The starting design was a 66-residue minibinder that laid the edge strand of its sheet alongside a strand of the target, a replicative helicase inhibitor G39P N-terminal domain-containing protein. All structures and binding effects here were computed, not measured, and may be mistaken.

Target sequence: MTHKEMSEIFAVMLLAYPNAEVFKGGIAKLGPTINLWVTCLPEIDFWTGQQAVVKLVRECKFPPTIAEFKEKAEKVQAEVRARIDQAWNYLKLDMDFGKTPEEAVARLSEGTDIRRVIETMGGPSRLIATGERTFGDGTVKTYEYYNYDGFKSAYETIIRQTSALNSGPRKAVGPGMKQIGGKT

Starting design: MRLVREGDDEDGRFRWRIFRDDDGKYRVRIFEYDPDRNHDDLIEPLPGYDAPPTPDDVDRLIRALR

The two are predicted to dock like this:
Amino acid sequence: MTHKEMSEIFAVMLLAYPNAEVFKGGIAKLGPTINLWVTCLPEIDFWTGQQAVVKLVRECKFPPTIAEFKEKAEKVQAEVRARIDQAWNYLKLDMDFGKTPEEAVARLSEGTDIRRVIETMGGPSRLIATGERTFGDGTVKTYEYYNYDGFKSAYETIIRQTSALNSGPRKAVGPGMKQIGGKT
Amino acid sequence: MRLVREGDDEDGRFRWRIFRDDDGKYRVRIFEYDPDRNHDDLIEPLPGYDAPPTPDDVDRLIRALR
């Protein structure tokens, strides 16, 4: 993440720990510390960092260290991956045994996150992608494969949109499918 | 599609399934285990077959993937 993005994460901590000695002098004195965190944490994106800091300020009495923030951020990443993989395996099971993408998606309840993910991808047919492979005799053949990377990317988008829209607990946001934090 | 037959290769790296589609064509789906991704990759050569693929047809497809 960028220095500007990390500064926004530190702004959350300044608000949550107003009496912490390390924050005396405000954001203006934190430039070197922010640069250190940016340098040490190249694998953590802004959205992941936002989720991590919000969780940490709810759980921790004191401002987190780099190590504590990294650990929480890695847990956020693992939770997102597990959620995506669970959803993928649900669809994959049907398709492994000959269901079309349309048939697999049709078995989902309406208003589920997975249906919204499929809509974001451009429809059920996008769960299967095509490519070309050169075989040992030099022939080029078209093959089909599971578009896991496309599914993962679309699901990350849905998860990020839902988290950005939830500034706190929300009741149902009508029948829309863009809000995961609602009752559906 | 309807599942007609399935099996594994001898070393367990590939799983294969033969399906018959609604047009009476046969498709061979090959699933390569990917230990790094914790899921199988689908590999299905196109076009399909007019007659049920033989064990030798499946063996040739798997050998070509190695």
């Amino acid at each position: 993440m960028t220095h500007k993005e990390m500064s926004e994460i530190f702004a959350v901590m300044l608000l949550a720990y107003p009496n912490a000695e390390v924050f005396k002098g405000g954001i203006a004195k934190l430039g070197p510390t922010i640069n250190l965190w940016v340098t040490c944490l190249p694998e953590i994106d802004f959205w992941t960092g936002q989720q991590a800091v919000v969780k940490l300020v709810r759980e921790c009495k004191f401002p987190p260290t780099i190590a504590e923030f990294k650990e929480k951020a890695e847990k956020v990443q693992a939770e997102v991956r597990a959620r995506i993989d669970q959803a993928w395996n649900y669809l994959k099971l049907d398709m492994d045994f000959g269901k079309t993408p349309e048939e697999a998606v049709a078995r989902l309840s309406e208003g589920t996150d997975i249906r919204r993910v499929i809509e974001t991808m451009g429809g059920p047919s996008r769960l299967i992608a095509t490519g070309e492979r050169t075989f040992g005799d030099g022939t080029v053949k078209t093959y089909e494969y599971y578009n896991y990377d496309g599914f993962k990317s679309a699901y990350e988008t849905i998860i990020r949109q839902t988290s950005a829209l939830n500034s706190g607990p929300r009741k149902a946001v009508g029948p829309g499918m863009k809000q995961i934090g609602g009752k559906t | 599609m309807r599942l007609v037959r399935e099996g594994d290769d001898e070393d367990g790296r590939f799983r294969w399934r033969i399906f018959r589609d609604d047009d009476g064509k046969y498709r061979v789906r090959i699933f390569e285990y990917d230990p790094d991704r914790n899921h199988d990759d689908l590999i299905e050569p196109l076009p399909g077959y007019d007659a049920p693929p033989t064990p030798d047809d499946v063996d040739r497809l798997i050998r070509a993937l190695r």

Residues numbered above 66 belong to the target, and the rest to the binder. The binder's Glu44 and Leu46 made backbone hydrogen bonds with the target's Glu144 and Thr142. Arg17, Phe19, Arg29 and Phe31 on the binder's sheet met the end of a target helix, from Met95 to the loop residue Gly98, while Ala64 and Leu65 on the binder's helix rested against Phe135.

The first design put aspartate in place of Glu6, which grazed the target's Phe97, and arginine in place of Pro45, which lightly touched Thr142 and Tyr143. The pair was predicted to weaken binding, and the starting design remained the parent. No reliable pose emerged, and such faint original contacts did not explain the loss.

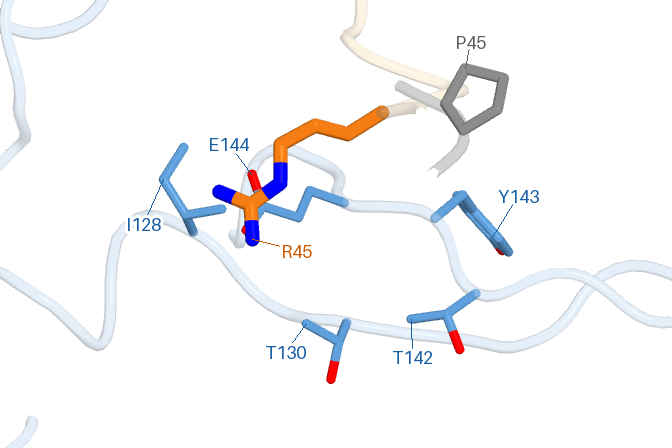
Arginine in place of Pro45, laid onto the parent's pose near the target's Thr142 and Tyr143, with the old side chain gray, the new one orange and target residues blue. Only one of the repeated predictions is pictured each time, with dashes for its possible hydrogen bonds; some don't hold up in repeat predictions, and the text doesn't count them.

Next came lysine in place of Arg17, which hydrogen-bonded to the backbone of the target's Asp96 and packed against Phe97. The target was expected to find this a looser partner, and it was set aside. Its placement was uncertain. Lysine keeps the charge but has less reach, which may have mattered in this particular parent.

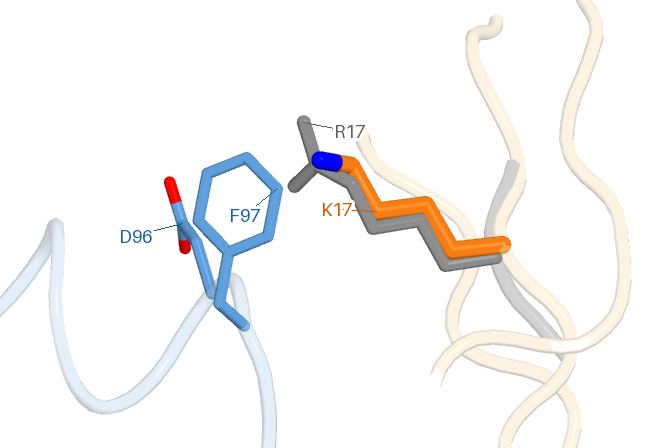
Lysine in place of Arg17, beside the target's Asp96 and Phe97.

Phenylalanine was tried in place of Leu42, which lay against the target's Glu144, Tyr145 and Tyr146. The variant was modelled as about as effective a binder as the parent, which was retained. The ring kept those contacts and also reached Ile128, suggesting room for a larger hydrophobic group but little reward for it.

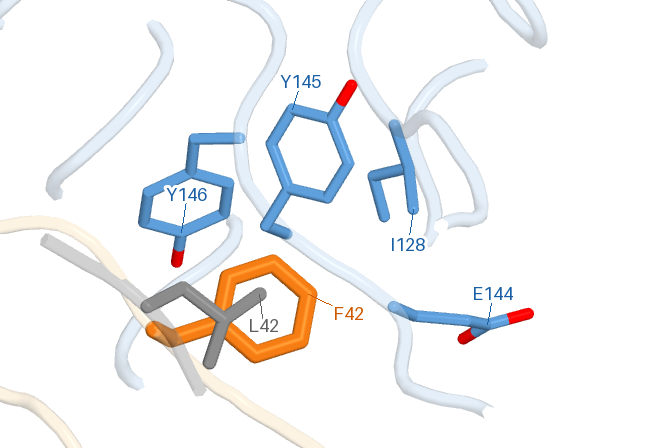
Phenylalanine in place of Leu42, among the target's Ile128, Glu144, Tyr145 and Tyr146.

Another design had lysine in place of Phe19, whose ring covered the target's Phe97 and Gly98. This was thought to leave the binder much less able to bind, and it was dropped. No dependable pose was found. A flexible, charged side chain was probably a poor substitute for a flat ring on this nonpolar patch.

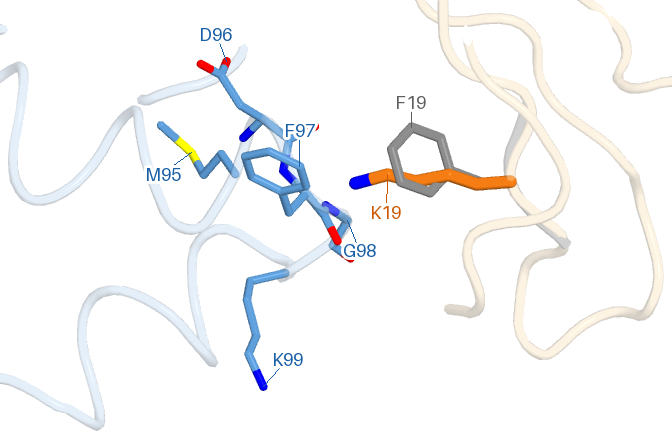
Lysine in place of Phe19, laid onto the parent's pose near the target's Phe97 and Gly98.

Tyrosine in place of Leu3, which only brushed the target's Phe97, was combined with asparagine in place of Glu44, which paired with the backbone of Glu144 despite their like charges. The variant lost predicted affinity and was not kept. It could not be placed with confidence, and either substitution could have been responsible.

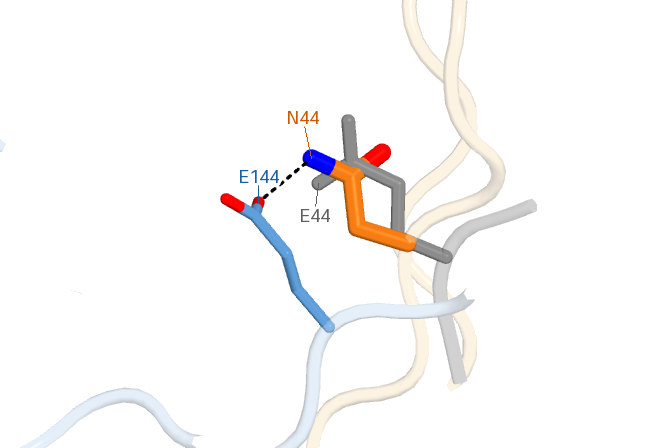
Asparagine in place of Glu44, next to the target's Glu144.

Glutamine in place of Arg29, a hydrogen-bond donor to the backbone of the target's Met95, came with lysine in place of Glu44, opposite Glu144. Together they greatly weakened computed binding, so the parent stood. The pose was unresolved. Lysine might have been expected to attract Glu144, but any such benefit did not rescue the pair.

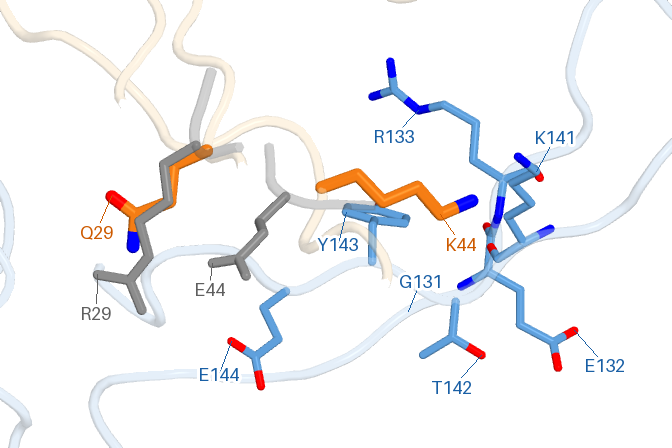
Glutamine in place of Arg29 and lysine in place of Glu44, laid onto the parent's pose, with the target's Arg133, Tyr143 and Glu144.

The following design put threonine in place of Arg29, again the partner of Met95, and tryptophan in place of Ala64, which packed against the target's Phe135. The prediction was a far looser partner for the target, and neither substitution was retained. There was no trustworthy pose. Threonine may have been too short, or tryptophan too bulky beside Phe135.

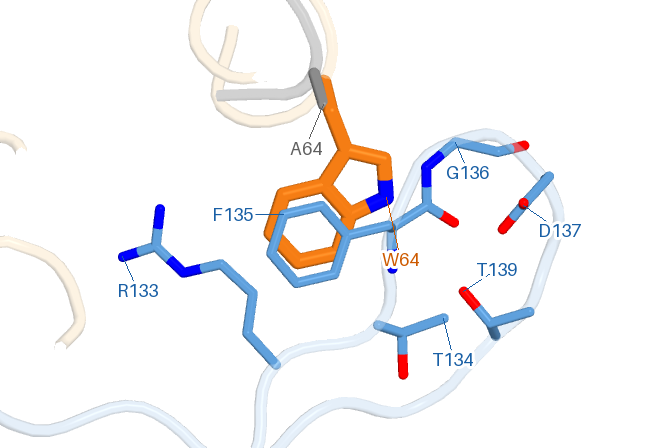
Tryptophan in place of Ala64, laid onto the parent's pose near the target's Arg133 and Phe135.

Aspartate in place of Phe19, over the target's Phe97 and Gly98, was paired with tyrosine in place of Phe31, which touched Asp96 and Tyr146. This was modelled as a much weaker binder than the parent and was discarded. Its position was undetermined. A charge on the nonpolar patch was a plausible cause, as with lysine, although the added hydroxyl at position 31 could have contributed.

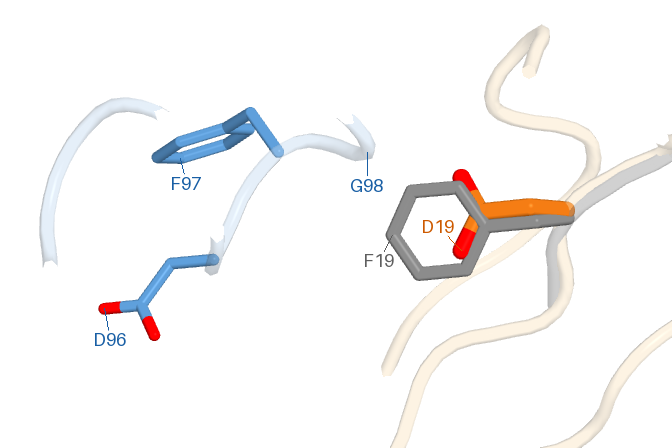
Aspartate in place of Phe19, laid onto the parent's pose by the target's Asp96, Phe97 and Gly98.

Methionine then went in place of Ile43, which skimmed the target's Arg133, Tyr143 and Glu144, and glutamate in place of Ala64, against Phe135. The pair was thought to leave the binder better able to bind, and this design became the parent. Met43 packed against Tyr145, while Glu64 kept the Phe135 contact and formed a salt bridge with Lys141. Added packing, charge pairing or both may have helped.

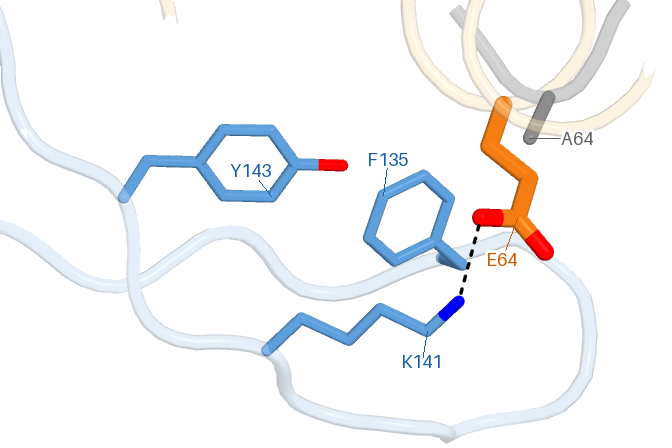
Glutamate in place of Ala64, with the target's Phe135, Lys141 and Tyr143.

On that parent, leucine was put in place of Phe19, still the cover for Phe97 and Gly98, and asparagine in place of Glu44, across from Glu144. Predicted affinity fell sharply, and the variant was set aside. No convincing pose remained. Leucine may lack the ring's breadth, but the asparagine had also appeared in an earlier unfavorable pair, so the cause was ambiguous.

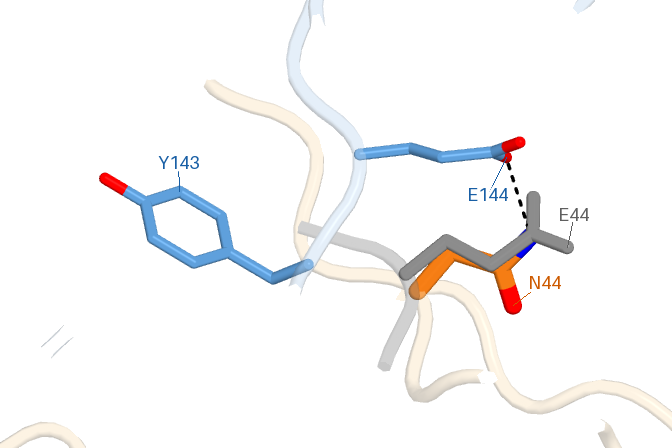
Asparagine in place of Glu44, near the target's Tyr143 and Glu144.

Glycine in place of Glu44 was then tested alone at the backbone pairing with the target's Glu144. It was predicted to weaken binding and was not carried forward. Gly44 lost those hydrogen bonds and only grazed the target strand. The packing of Phe31 on Tyr146, Leu46 on Glu144 and Glu64 on Phe135 also disappeared, although Glu32 gained a salt bridge with Arg133 and Leu65 met Phe135. Glycine's flexibility may have loosened the edge strand, outweighing any relief of charge repulsion.

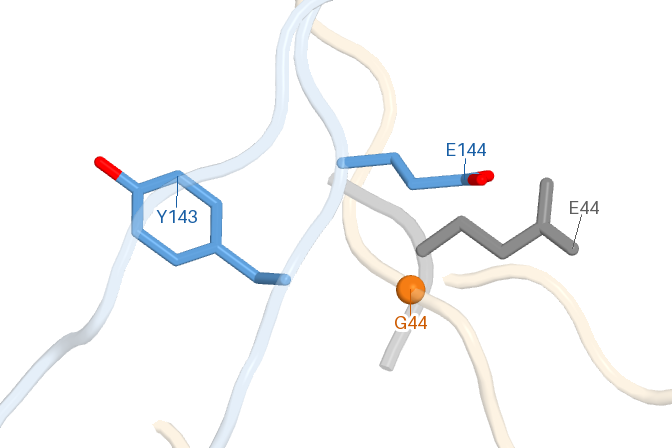
Glycine in place of Glu44, opposite the target's Tyr143 and Glu144.

The next design had lysine in place of Arg29, which bonded to the backbone of the target's Met95, and valine in place of Met43, which lay against Tyr145. The target was expected to find it a tighter partner, and it became the parent. Lys29 scarcely reached Met95, Val43 packed against Tyr143, and Glu64 added packing against Lys141. The hydrogen bond from position 29 thus seemed dispensable here. Valine's preference for strands may have steadied the binder's edge, though its effect was not isolated.

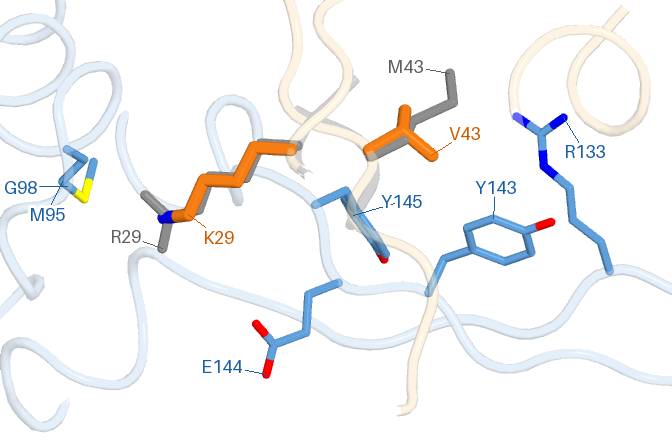
Valine in place of Met43 and lysine in place of Arg29, with the target's Met95, Tyr143 and Tyr145.

Asparagine was introduced in place of His39, which rested on the target's Tyr148. The variant was modelled as a stronger binder than the parent and replaced it. Asn39 hydrogen-bonded to Asn89 and packed against Lys92, so a small neutral amide apparently suited this polar stretch of the target's helix.

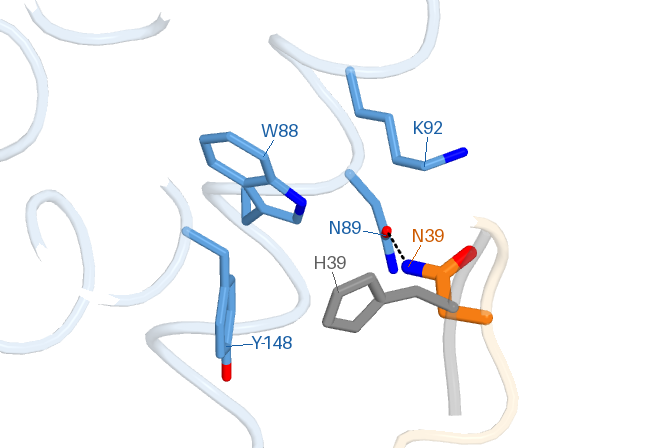
Asparagine in place of His39, among the target's Trp88, Asn89, Lys92 and Tyr148.

Lysine in place of Arg17, the partner of the target's Asp96 and Phe97, was revisited on the new parent. It was thought to leave the binder about as able to bind, and the parent was kept. Lys17 made only glancing contact, but the binder's Arg15 formed a salt bridge with Asp96, while also approaching the like-charged Lys92. That bridge may have compensated, and the contrast with the earlier result suggested that Arg17's value depended on its surroundings.

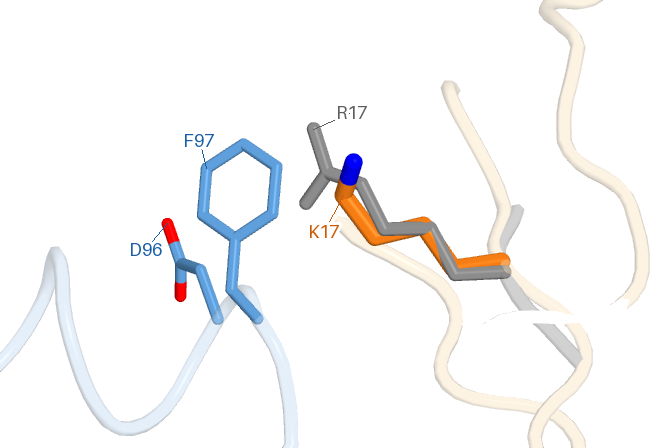
Lysine in place of Arg17, near the target's Asp96 and Phe97.

The same lysine in place of Arg17, by Asp96 and Phe97, was combined with leucine in place of Glu44, opposite Glu144. The variant lost a great deal of predicted affinity and was dropped. It had no reliable pose. Since lysine alone had been tolerated in this parent, suspicion fell on the leucine.

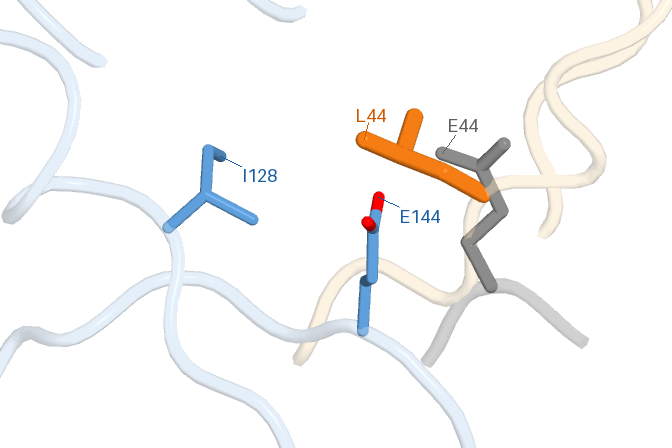
Leucine in place of Glu44, with the target's Ile128 and Glu144.

Leucine in place of Glu44 was also made by itself, at the backbone pairing with the target's Glu144. It greatly weakened computed binding and was not kept. Leu44 lost the pairing and just brushed Tyr143. Lys29 gained a hydrogen bond to Met95, but Arg27 lost its salt bridge with Glu144, Arg37 its packing on Tyr148 and Asn39 its bond to Asn89. As with glycine, the disturbance spread, suggesting that glutamate helped hold the strand in position, although the contacts did not show how.

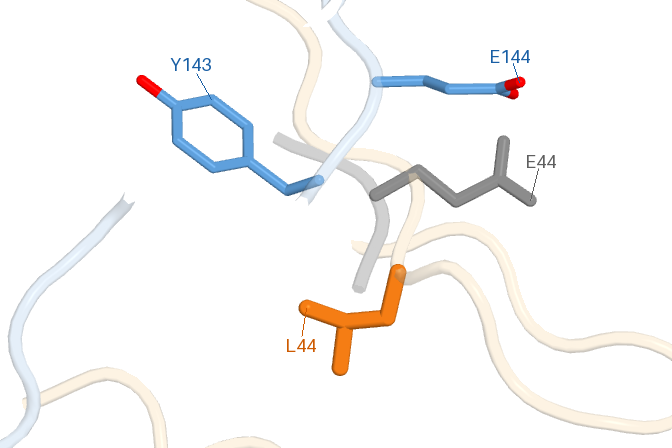
Leucine in place of Glu44, beside the target's Tyr143 and Glu144.

The best design overall carried lysine in place of Arg29, asparagine in place of His39, valine in place of Ile43 and glutamate in place of Ala64. It was predicted to bind far better than the starting design, with a confidently modelled interface.

Final design: MRLVREGDDEDGRFRWRIFRDDDGKYRVKIFEYDPDRNNDDLVEPLPGYDAPPTPDDVDRLIRELR

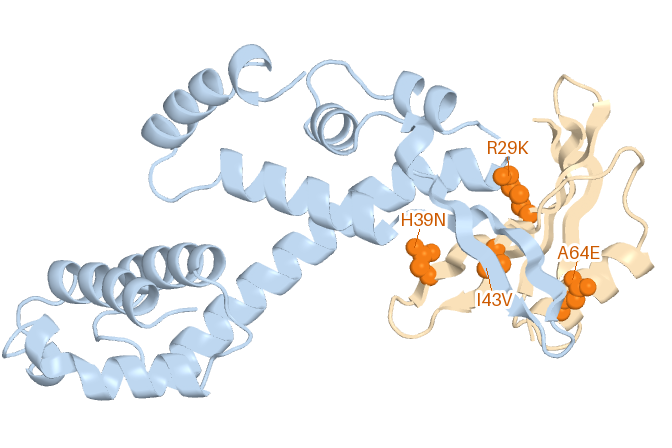
The whole final complex, with the target pale blue, the binder pale orange and the side chains that differ from the start shown as orange spheres.

Overall, the predictions favored a binder that paired with the target's strand through the backbones of positions 44 and 46, with glutamate at 44 and Arg27 bridging to Glu144. They favored phenylalanine at 19 over Phe97 and Gly98, asparagine at 39 facing Asn89, and either leucine or phenylalanine at 42. The best design also kept Phe31 against Asp96 and Tyr146, and arginine was the safer choice at 17. Valine at 43 against Tyr143, glutamate at 64 beside Lys141 and lysine at 29 were favored, though only as parts of pairs. The predictions argued against putting a charge at 19 and, more tentatively, against glutamine or threonine at 29 and tryptophan at 64. They were most consistent about Glu44: despite the like charge opposite, every design that replaced it was predicted to bind less well.